# Shaping a nanobody against a bacterial antiterminator

The starting design is a nanobody (VHH) of 119 residues, and it has no settled place on its target: the modelling cannot say with confidence how the two sit together. That target is the glycerol-3-phosphate responsive antiterminator from Eubacteriales, or possibly one domain of it.

Target sequence: MIRFKHPTVIAAVRTDADFASALTSESRLIFDLMPSIRKVKERTDRAHQAGKRLFLHMDLVEGIGKDAAGLEYVREQGADGIISTRAGMIRPAKETGLLTVQRFFMVDSQSVRTAEETLKTTRADMIEVMPGLLPKVIEKLAVSGRTPVIAGGLIETVEEIRAAFAAGASAVSTAKVELWKNFARLTENVTADD

Starting design: QLQLVETGGGLVKPGGSLRLSCVVSGFISGIYYLAWVRQAPGKELEWVSSINLNDGSTYYEDSVKGRFTISTDNAKNTLYLQMSSLKPEDTAVYYCARDLLRGDLFDYWGQGTQVTVSS

Backbone model:
């Protein structure tokens, strides 16, 4: 069972410039949303040198098979985990020894039930809900499951991050570089006094 | 699969000492740390200490620095936490875990061992 010590912000990156910014940010987890066979080794090495972990979004990966061989390749390059919407990617990735984030699009009430049922079979290490600011969905998944919930997509302000944390999200994934800092401020008002 | 088993907990008086052990078995891949994490009744998990298995670097939460020592015995695949000058606030269940983000993200928990510091 994977566990976060504190709610945190994950740097979701697409470009080389954003990746470079993520390496010097407070974010300790990086989601590479545009992974490429040409860059996986370099980005993984640089992330590790900076004390960070790198997850690769496999659904849109360039030049790497979306199958067991592709998963073995990214693990051999040192990737820490993967992100996928597909159960067919999650189960083999776990067997390969990668950490797994299963992404779910929440388009209706059936989406939540489908996510809960799918997680029973995939046993993903973490789940990411899209869009990110769905407090009632976050609450249901965080209470009913032992799997950390990541709020992803369309989270663009400090207030939205705080709302996701208050709802029980273990992390927020955002592409907004300016949100990859000042984490103490993000939890200051939602943390109960001991 | 990676498995961690904690032992060595018990009841001890304030000012006393105790050594916790964590036997590590199974495969460990990649660069990682091993950690001690604790949970007092009704409180959230608290990171206590980590050790980098590659270079032996050690890290401590401020409240235990100078009192606790993390170490490993490579020949026995065992992680240790030597606790000295124990205080009542050190009372908790102590877990060892794989530390993925140097005190921020953990997996492969042991079952925990209870430490009680009481007069």
């Amino acid at each position: 069972m994977i566990r976060f010590k504190h709610p945190t912000v994950i740097a979701a990156v697409r470009t080389d410039a954003d990746f470079a910014s993520a390496l010097t940010s407070e974010s300790r987890l990086i989601f590479d949303l545009m992974p490429s066979i040409r860059k996986v080794k370099e980005r993984t090495d640089r992330a590790h040198q900076a004390g960070k972990r790198l997850f690769l979004h496999m659904d849109l990966v360039e030049g790497i098979g979306k199958d067991a061989a592709g998963l073995e390749y990214v693990r051999e390059q040192g990737a820490d985990g993967i992100i996928s919407t597909r159960a067919g990617m999650i189960r083999p990735a776990k067997e390969t020894g990668l950490l797994t984030v299963q992404r779910f699009f929440m388009v209706d009430s059936q989406s939540v039930r489908t996510a809960e049922e799918t997680l029973k079979t995939t046993r993903a290490d973490m789940i990411e809900v899209m869009p990110g600011l769905l407090p009632k969905v976050i609450e249901k998944l965080a209470v009913s499951g032992r799997t950390p919930v990541i709020a992803g997509g369309l989270i663009e302000t400090v207030e939205e991050i705080r709302a996701a944390f208050a709802a029980g999200a273990s992390a927020v994934s955002t592409a907004k570089v300016e949100l990859w800092k000042n984490f103490a401020r993000l939890t200051e008002n939602v943390t109960a006094d001991d | 699969q990676l498995q961690l088993v904690e032992t060595g907990g018990g009841l001890v008086k304030p000012g006393g000492s105790l050594r916790l052990s964590c036997v590590v078995s199974g495969f460990i891949s990649g660069i990682y740390y091993l950690a001690w994490v604790r949970q007092a009744p009704g409180k959230e998990l608290e990171w206590v200490s980590s050790i980098n298995l590659n270079d032996g670097s050690t890290y401590y939460e401020d409240s235990v620095k100078g009192r606790f020592t993390i170490s490993t015995d490579n020949a026995k695949n065992t992680l240790y936490l030597q606790m000295s000058s124990l205080k009542p606030e050190d009372t908790a269940v102590y877990y060892c875990a794989r530390d993925l983000l140097r005190g921020d993200l953990f997996d492969y928990w042991g079952q925990g061992t209870q430490v009680t510091v009481s007069s």

Every structure and every change in binding described here is computed, and none is measured in a laboratory. Residues are numbered sequentially along each chain, without an antibody numbering scheme. Each variant is made from the best design so far and compared with it, and all edits are to the binder.

## The binder's loops

After the L101A edit in CDR3, does predicted binding to the target go down?

Prediction: Yes, it goes down. Alanine cuts a branched, hydrophobic side chain back to a methyl group. Neither version has a reliable pose, so the loss cannot be traced to a particular contact. L101 stays.

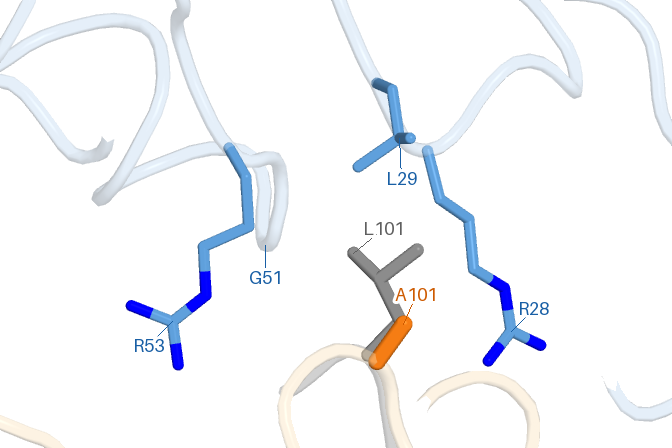
L101A with target R28, L29, G51 and R53, showing the old side chain in gray, the new one in orange and the target's residues in blue. In every panel, a dashed line is a polar contact in that particular model; the text goes by what most predictions agree on, which may be fewer bonds.

Is the D104T+L105R variant expected to be a stronger or weaker binder than the best design so far?

Prediction: Weaker. These neighbouring CDR3 edits remove a negative charge and put a positive one in place of a hydrophobic leucine. The placement remains uncertain, so contacts offer no explanation, and neither edit can be blamed alone. Both are dropped.

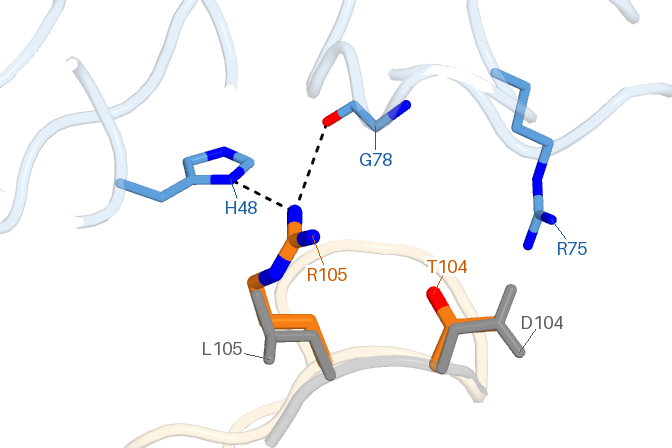
D104T+L105R with target H48, R75 and G78, the old binder laid onto the new pose.

Would R98S be likely to compromise the binder's modelled hold?

Prediction: Yes, it probably would. At the base of CDR3, a long, positive side chain gives way to a short, polar one. Arginine here often helps support the loop in antibodies, but without a dependable pose the cause stays open. R98 is retained.

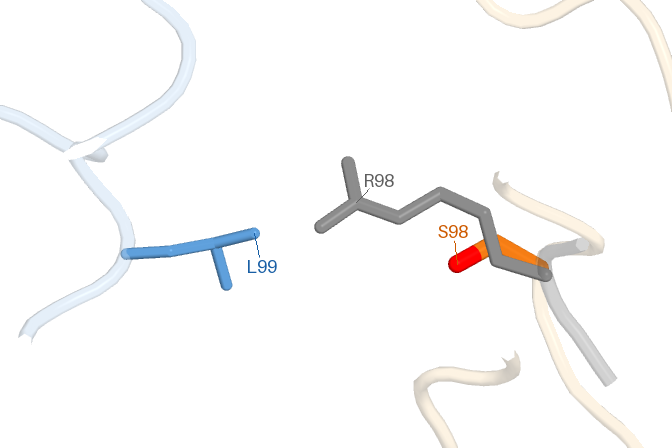
R98S shown with target L99.

Is the Y32D+L100D variant predicted to hold the target as well as before?

Prediction: No, it holds less well. An aromatic residue in CDR1 and a leucine in CDR3 both become aspartate, trading nonpolar surface for charges that are costly to bury. There are again no trustworthy contacts to tell us whether that is the reason. The starting design remains the best design so far.

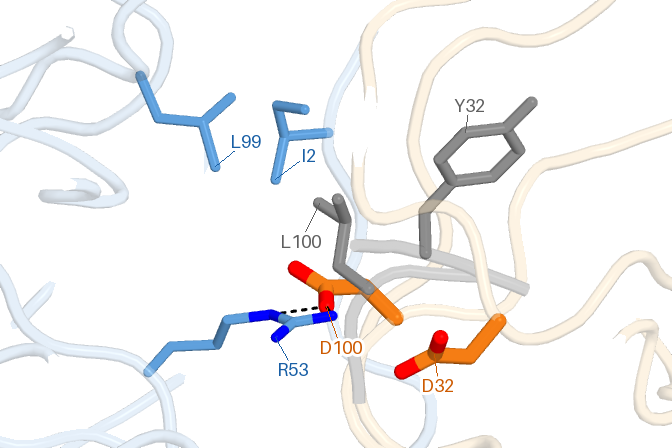
Y32D+L100D shown with target I2, R53 and L99.

Which way does computed binding move with D104Y+F106W?

Prediction: Upward. The binder now takes a defined position, with CDR3 along the target's N-terminal segment. Binder Y104 rests against target F4, K5, H6 and T8. Its backbone hydrogen-bonds to that of K5, and it also hydrogen-bonds to the H6 backbone and to T8. Binder W106 lies against target K5 and makes a backbone-to-backbone hydrogen bond with target R3.

This resembles one strand pairing with another, and the larger aromatic side chains may help steady it. The edits arrive together, so we cannot divide the credit. Both are carried forward.

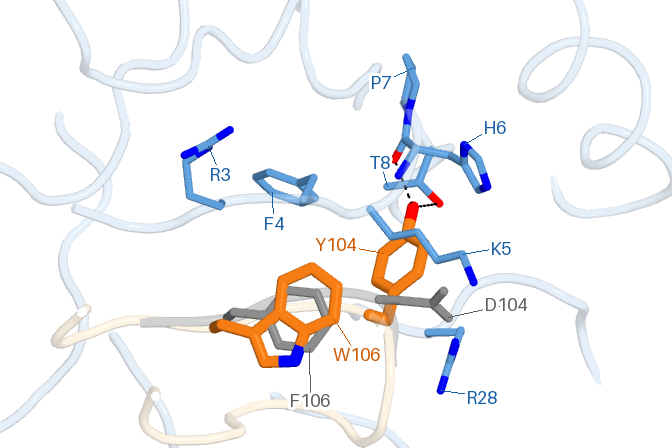
D104Y+F106W shown with target R3 through T8 and R28.

## CDR3 along the target's N-terminal segment

What is the predicted outcome of L100Y+L101D+Y104L?

Prediction: A large reduction in binding. Beforehand, binder L100 touches target I2 and L99 and hydrogen-bonds through its backbone to target R53, while binder L101 leans on target R28 and R53. Afterwards the pose is no longer dependable. Leucine at 104 lacks tyrosine's ring and hydroxyl, which could matter beside target H6 and T8, though this variant does not isolate that edit. It is set aside.

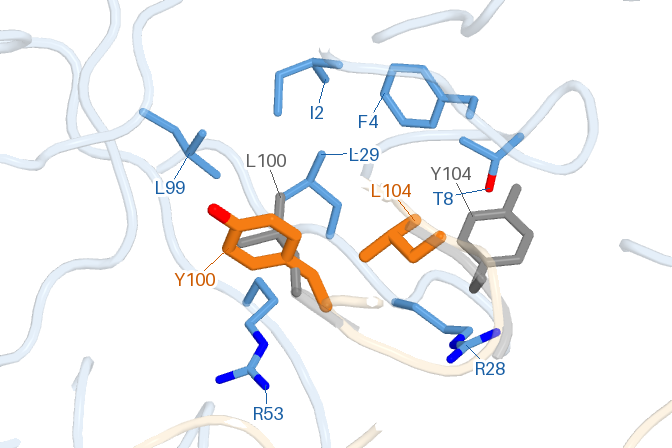
L100Y and Y104L shown with target I2, F4, T8, R28, L29, R53 and L99.

Does predicted binding fall after R98F+L100W?

Prediction: Yes, and steeply. Binder R98 only grazes target L99, the same residue that binder L100 rests on. With bulky aromatics at both positions, the binder cannot be placed reliably. Crowding is one possible cause. Another, which would also fit R98S, is that the arginine does more for the loop's shape than its slight contact suggests. Neither edit is kept.

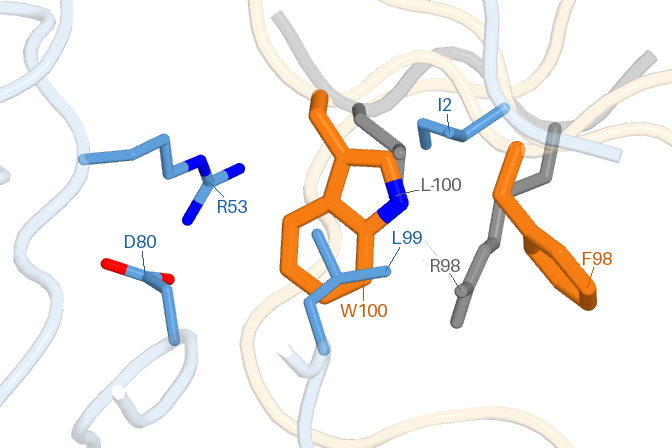
R98F+L100W shown with target I2, R53, D80 and L99.

Does L105W make a stronger or weaker predicted binder than the best design so far?

Prediction: Much weaker. Binder L105, in the middle of CDR3, sits on a hydrophobic patch formed by target I2, F4 and L29. Tryptophan is also hydrophobic, but larger and more rigid, and with it the defined pose disappears. Perhaps the loop, with its present sequence, cannot seat the ring while keeping its other contacts. The variant is not taken forward.

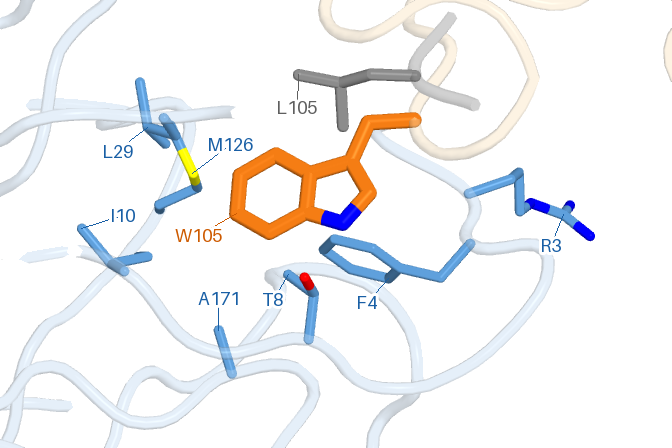
L105W shown with target R3, F4, T8, I10, L29, M126 and A171.

## Around target R28, L29 and R53

Would L101D be expected to loosen the binder's hold?

Prediction: Yes, it probably loosens it. Binder L101 lies against target R28 and R53, so a negative charge looks like a natural partner for those arginines. Yet the aspartate variant has no reliable pose, and no salt bridge can be assigned. Nearby opposite charges do not guarantee a gain, since their geometry must repay the cost of shedding water. The best design so far still carries only D104Y+F106W.

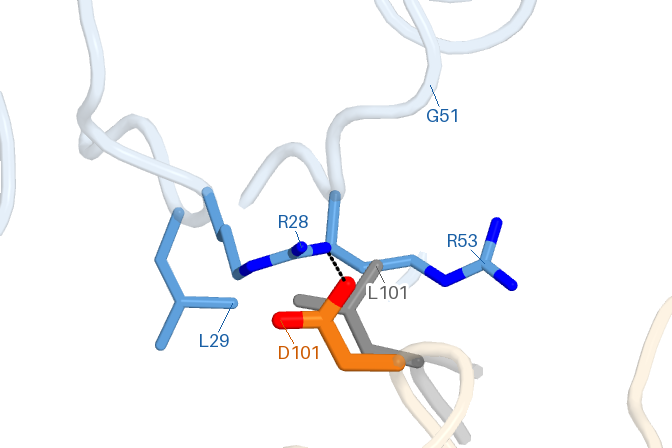
L101D shown with target R28, L29, G51 and R53.

Does the L100Y+L101D+D107S variant keep as good a modelled hold as before?

Prediction: Yes, and a better one. Binder D101 keeps the leucine's contacts with target R28 and R53 and adds a salt bridge to R28. Binder Y100 touches target I2 and L99, and binder S107 touches I2, as their predecessors did. Elsewhere, binder Y108 settles against target M1 and pairs backbones with it. There are costs: binder Y104 loses its contact with target F4 and its hydrogen bond to H6, and binder R102 gives up a backbone hydrogen bond to target R28 and now sits near its like charge.

L101D is unfavorable alone, and far more so within L100Y+L101D+Y104L, so its company matters. Keeping Y104, introducing S107 or both may let the loop adopt this arrangement. All three edits are carried forward.

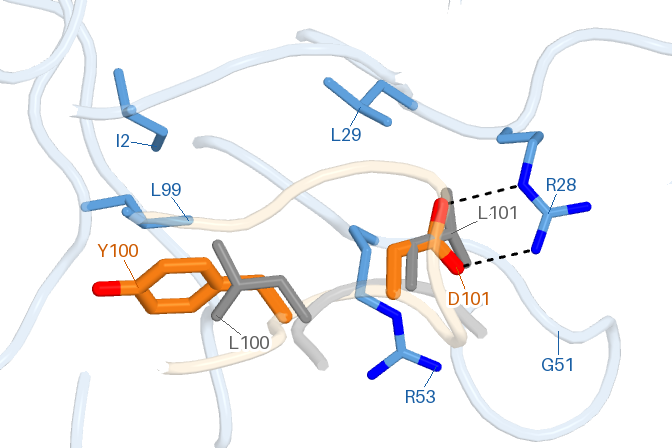
L100Y and L101D shown with target I2, R28, L29, G51, R53 and L99.

Which way does computed binding move with L105W in this design?

Prediction: Upward. Here binder L105 reaches only target I2 and F4. Tryptophan keeps those contacts and extends to target L29, R53, F55 and L99, covering a broad, mostly hydrophobic surface on the strands. Binder Y32 comes to rest against target R53, and the backbone of binder Y100 hydrogen-bonds to that arginine. Binder Y104 stops packing against target K5 and H6 but keeps its backbone bond to K5.

The same edit caused a large predicted loss before L100Y+L101D+D107S. Those edits presumably position the loop so that the ring fits. W105 is kept.

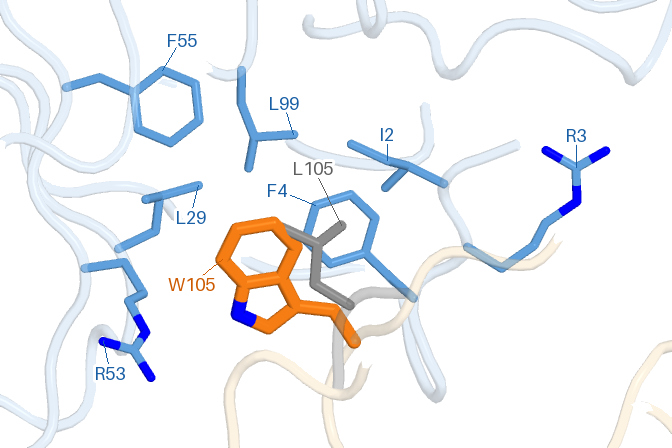
L105W shown with target I2, R3, F4, L29, R53, F55 and L99.

## CDR3 side chains facing the target's strands

What does Y100L+D101L+W106F do to predicted binding?

Prediction: It reduces it greatly. All three positions return to their starting residues. Leucine at 101 cannot form the salt bridge with target R28, position 100 loses its ring beside target L99, and phenylalanine offers less surface than the tryptophan lying along target R3, F4 and K5. The pose becomes uncertain, and any of these changes could contribute. W105 is evidently not enough by itself, and the variant is dropped.

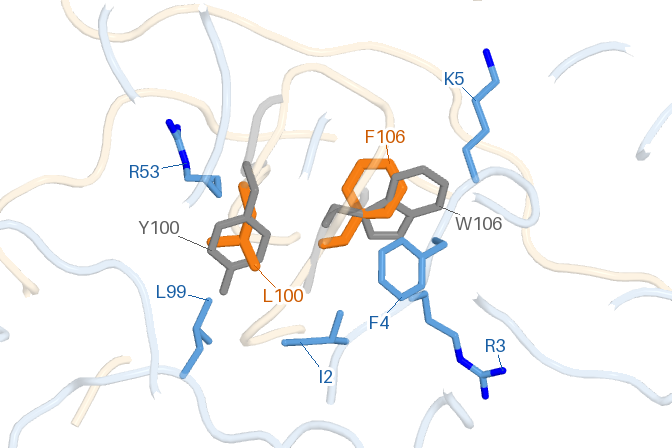
Y100L and W106F shown with target I2, R3, F4, K5, R53 and L99.

After Y104S+W105D+S107Y, is binding expected to go down?

Prediction: Yes, a long way. Serine removes the ring of binder Y104, which by now leans on target R28. Aspartate puts a small, charged group where binder W105 covered the hydrophobic patch, and tyrosine adds bulk where binder S107 met target I2. No dependable pose remains. W105D is the obvious chemical suspect, but it is not tested alone. None of the edits is kept.

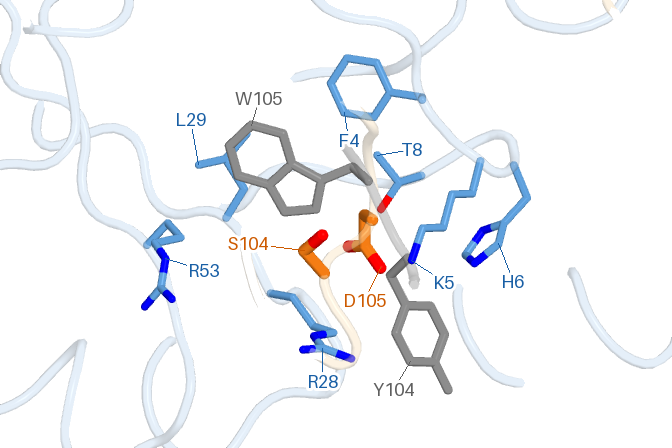
Y104S and W105D shown with target F4, K5, H6, T8, R28, L29 and R53.

## The edges of the interface

Is Y100L+S107D a stronger or weaker predicted binder than the best design so far?

Prediction: Much weaker. The binder still has a defined pose, and the edited positions keep their contacts: binder L100 touches target L99 and bonds through its backbone to target R53, while binder D107 touches target I2. The visible change is next door. Binder Y108 loses both its packing and its backbone pairing with target M1, while binder W109 hydrogen-bonds to the M1 backbone and touches target R3.

Aspartate at 107 may disturb the end of the pairing, but these shifts only partly explain so large a loss, and Y100L may share the blame. Y100 and S107 stay.

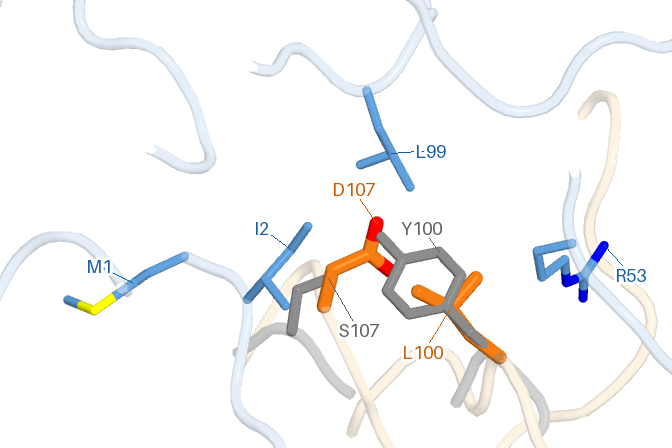
Y100L+S107D shown with target M1, I2, R53 and L99.

Would G30N+Y108M be likely to compromise the modelled hold?

Prediction: Unlikely; the hold probably stays about the same. In CDR1, binder G30 has no consistent contact, and asparagine merely brushes target R75, G78 and A79. At the end of CDR3, methionine loses the tyrosine's packing against target M1 but preserves the backbone hydrogen bond. This suggests that the backbone at 108 matters more than its side chain, although the two edits could offset each other. Neither is adopted.

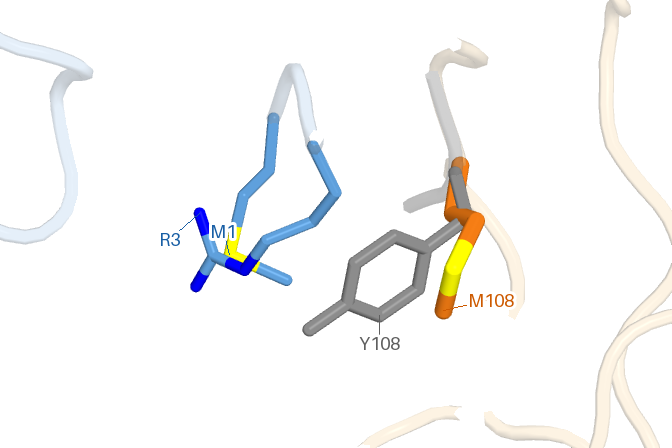
Y108M shown with target M1 and R3.

## The interface as a whole

The overall best design carries L100Y+L101D+D104Y+L105W+F106W+D107S, all in CDR3. It is predicted to bind far better than the starting design, with moderate confidence in the modelled interface.

Final design: QLQLVETGGGLVKPGGSLRLSCVVSGFISGIYYLAWVRQAPGKELEWVSSINLNDGSTYYEDSVKGRFTISTDNAKNTLYLQMSSLKPEDTAVYYCARDYDRGYWWSYWGQGTQVTVSS

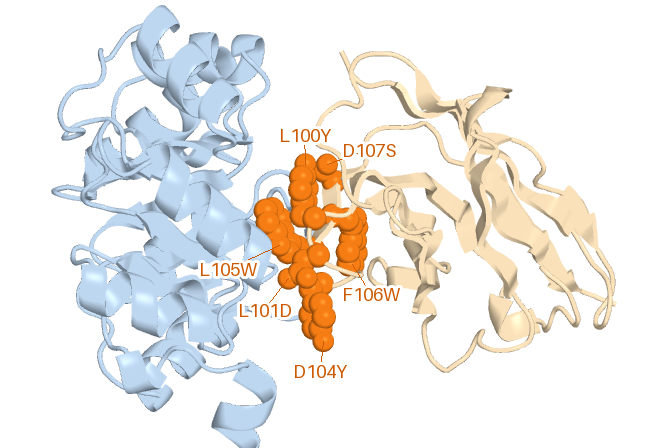
The whole final complex, with the target in pale blue, the binder in pale orange and the side chains that differ from the start as orange spheres.

So what does this target want? The predictions favor a CDR3 that runs along its N-terminal segment, with the backbones of binder positions 104, 106 and 108 bonded to target K5, R3 and M1 respectively. They favor large aromatics at 104 and 106, and between them a tryptophan at 105 spread over target I2, F4, L29, R53, F55 and L99. That tryptophan helps in a loop that also has tyrosine at 100 against target L99, aspartate at 101 paired with target R28, and a small, neutral serine at 107 beside target I2. Outside CDR3, binder Y32 rests on target R53 and framework L45 on target R3, while positions 30 and 108 appear to tolerate some change.

The predictions disfavor replacing binder R98, and they disfavor combinations that shrink the central aromatics or put charge at 105 and charge or bulk at 107. They also caution against transplanting D101 or W105 alone, since each belongs to the favored interface yet lowers predicted binding when introduced without its neighbours.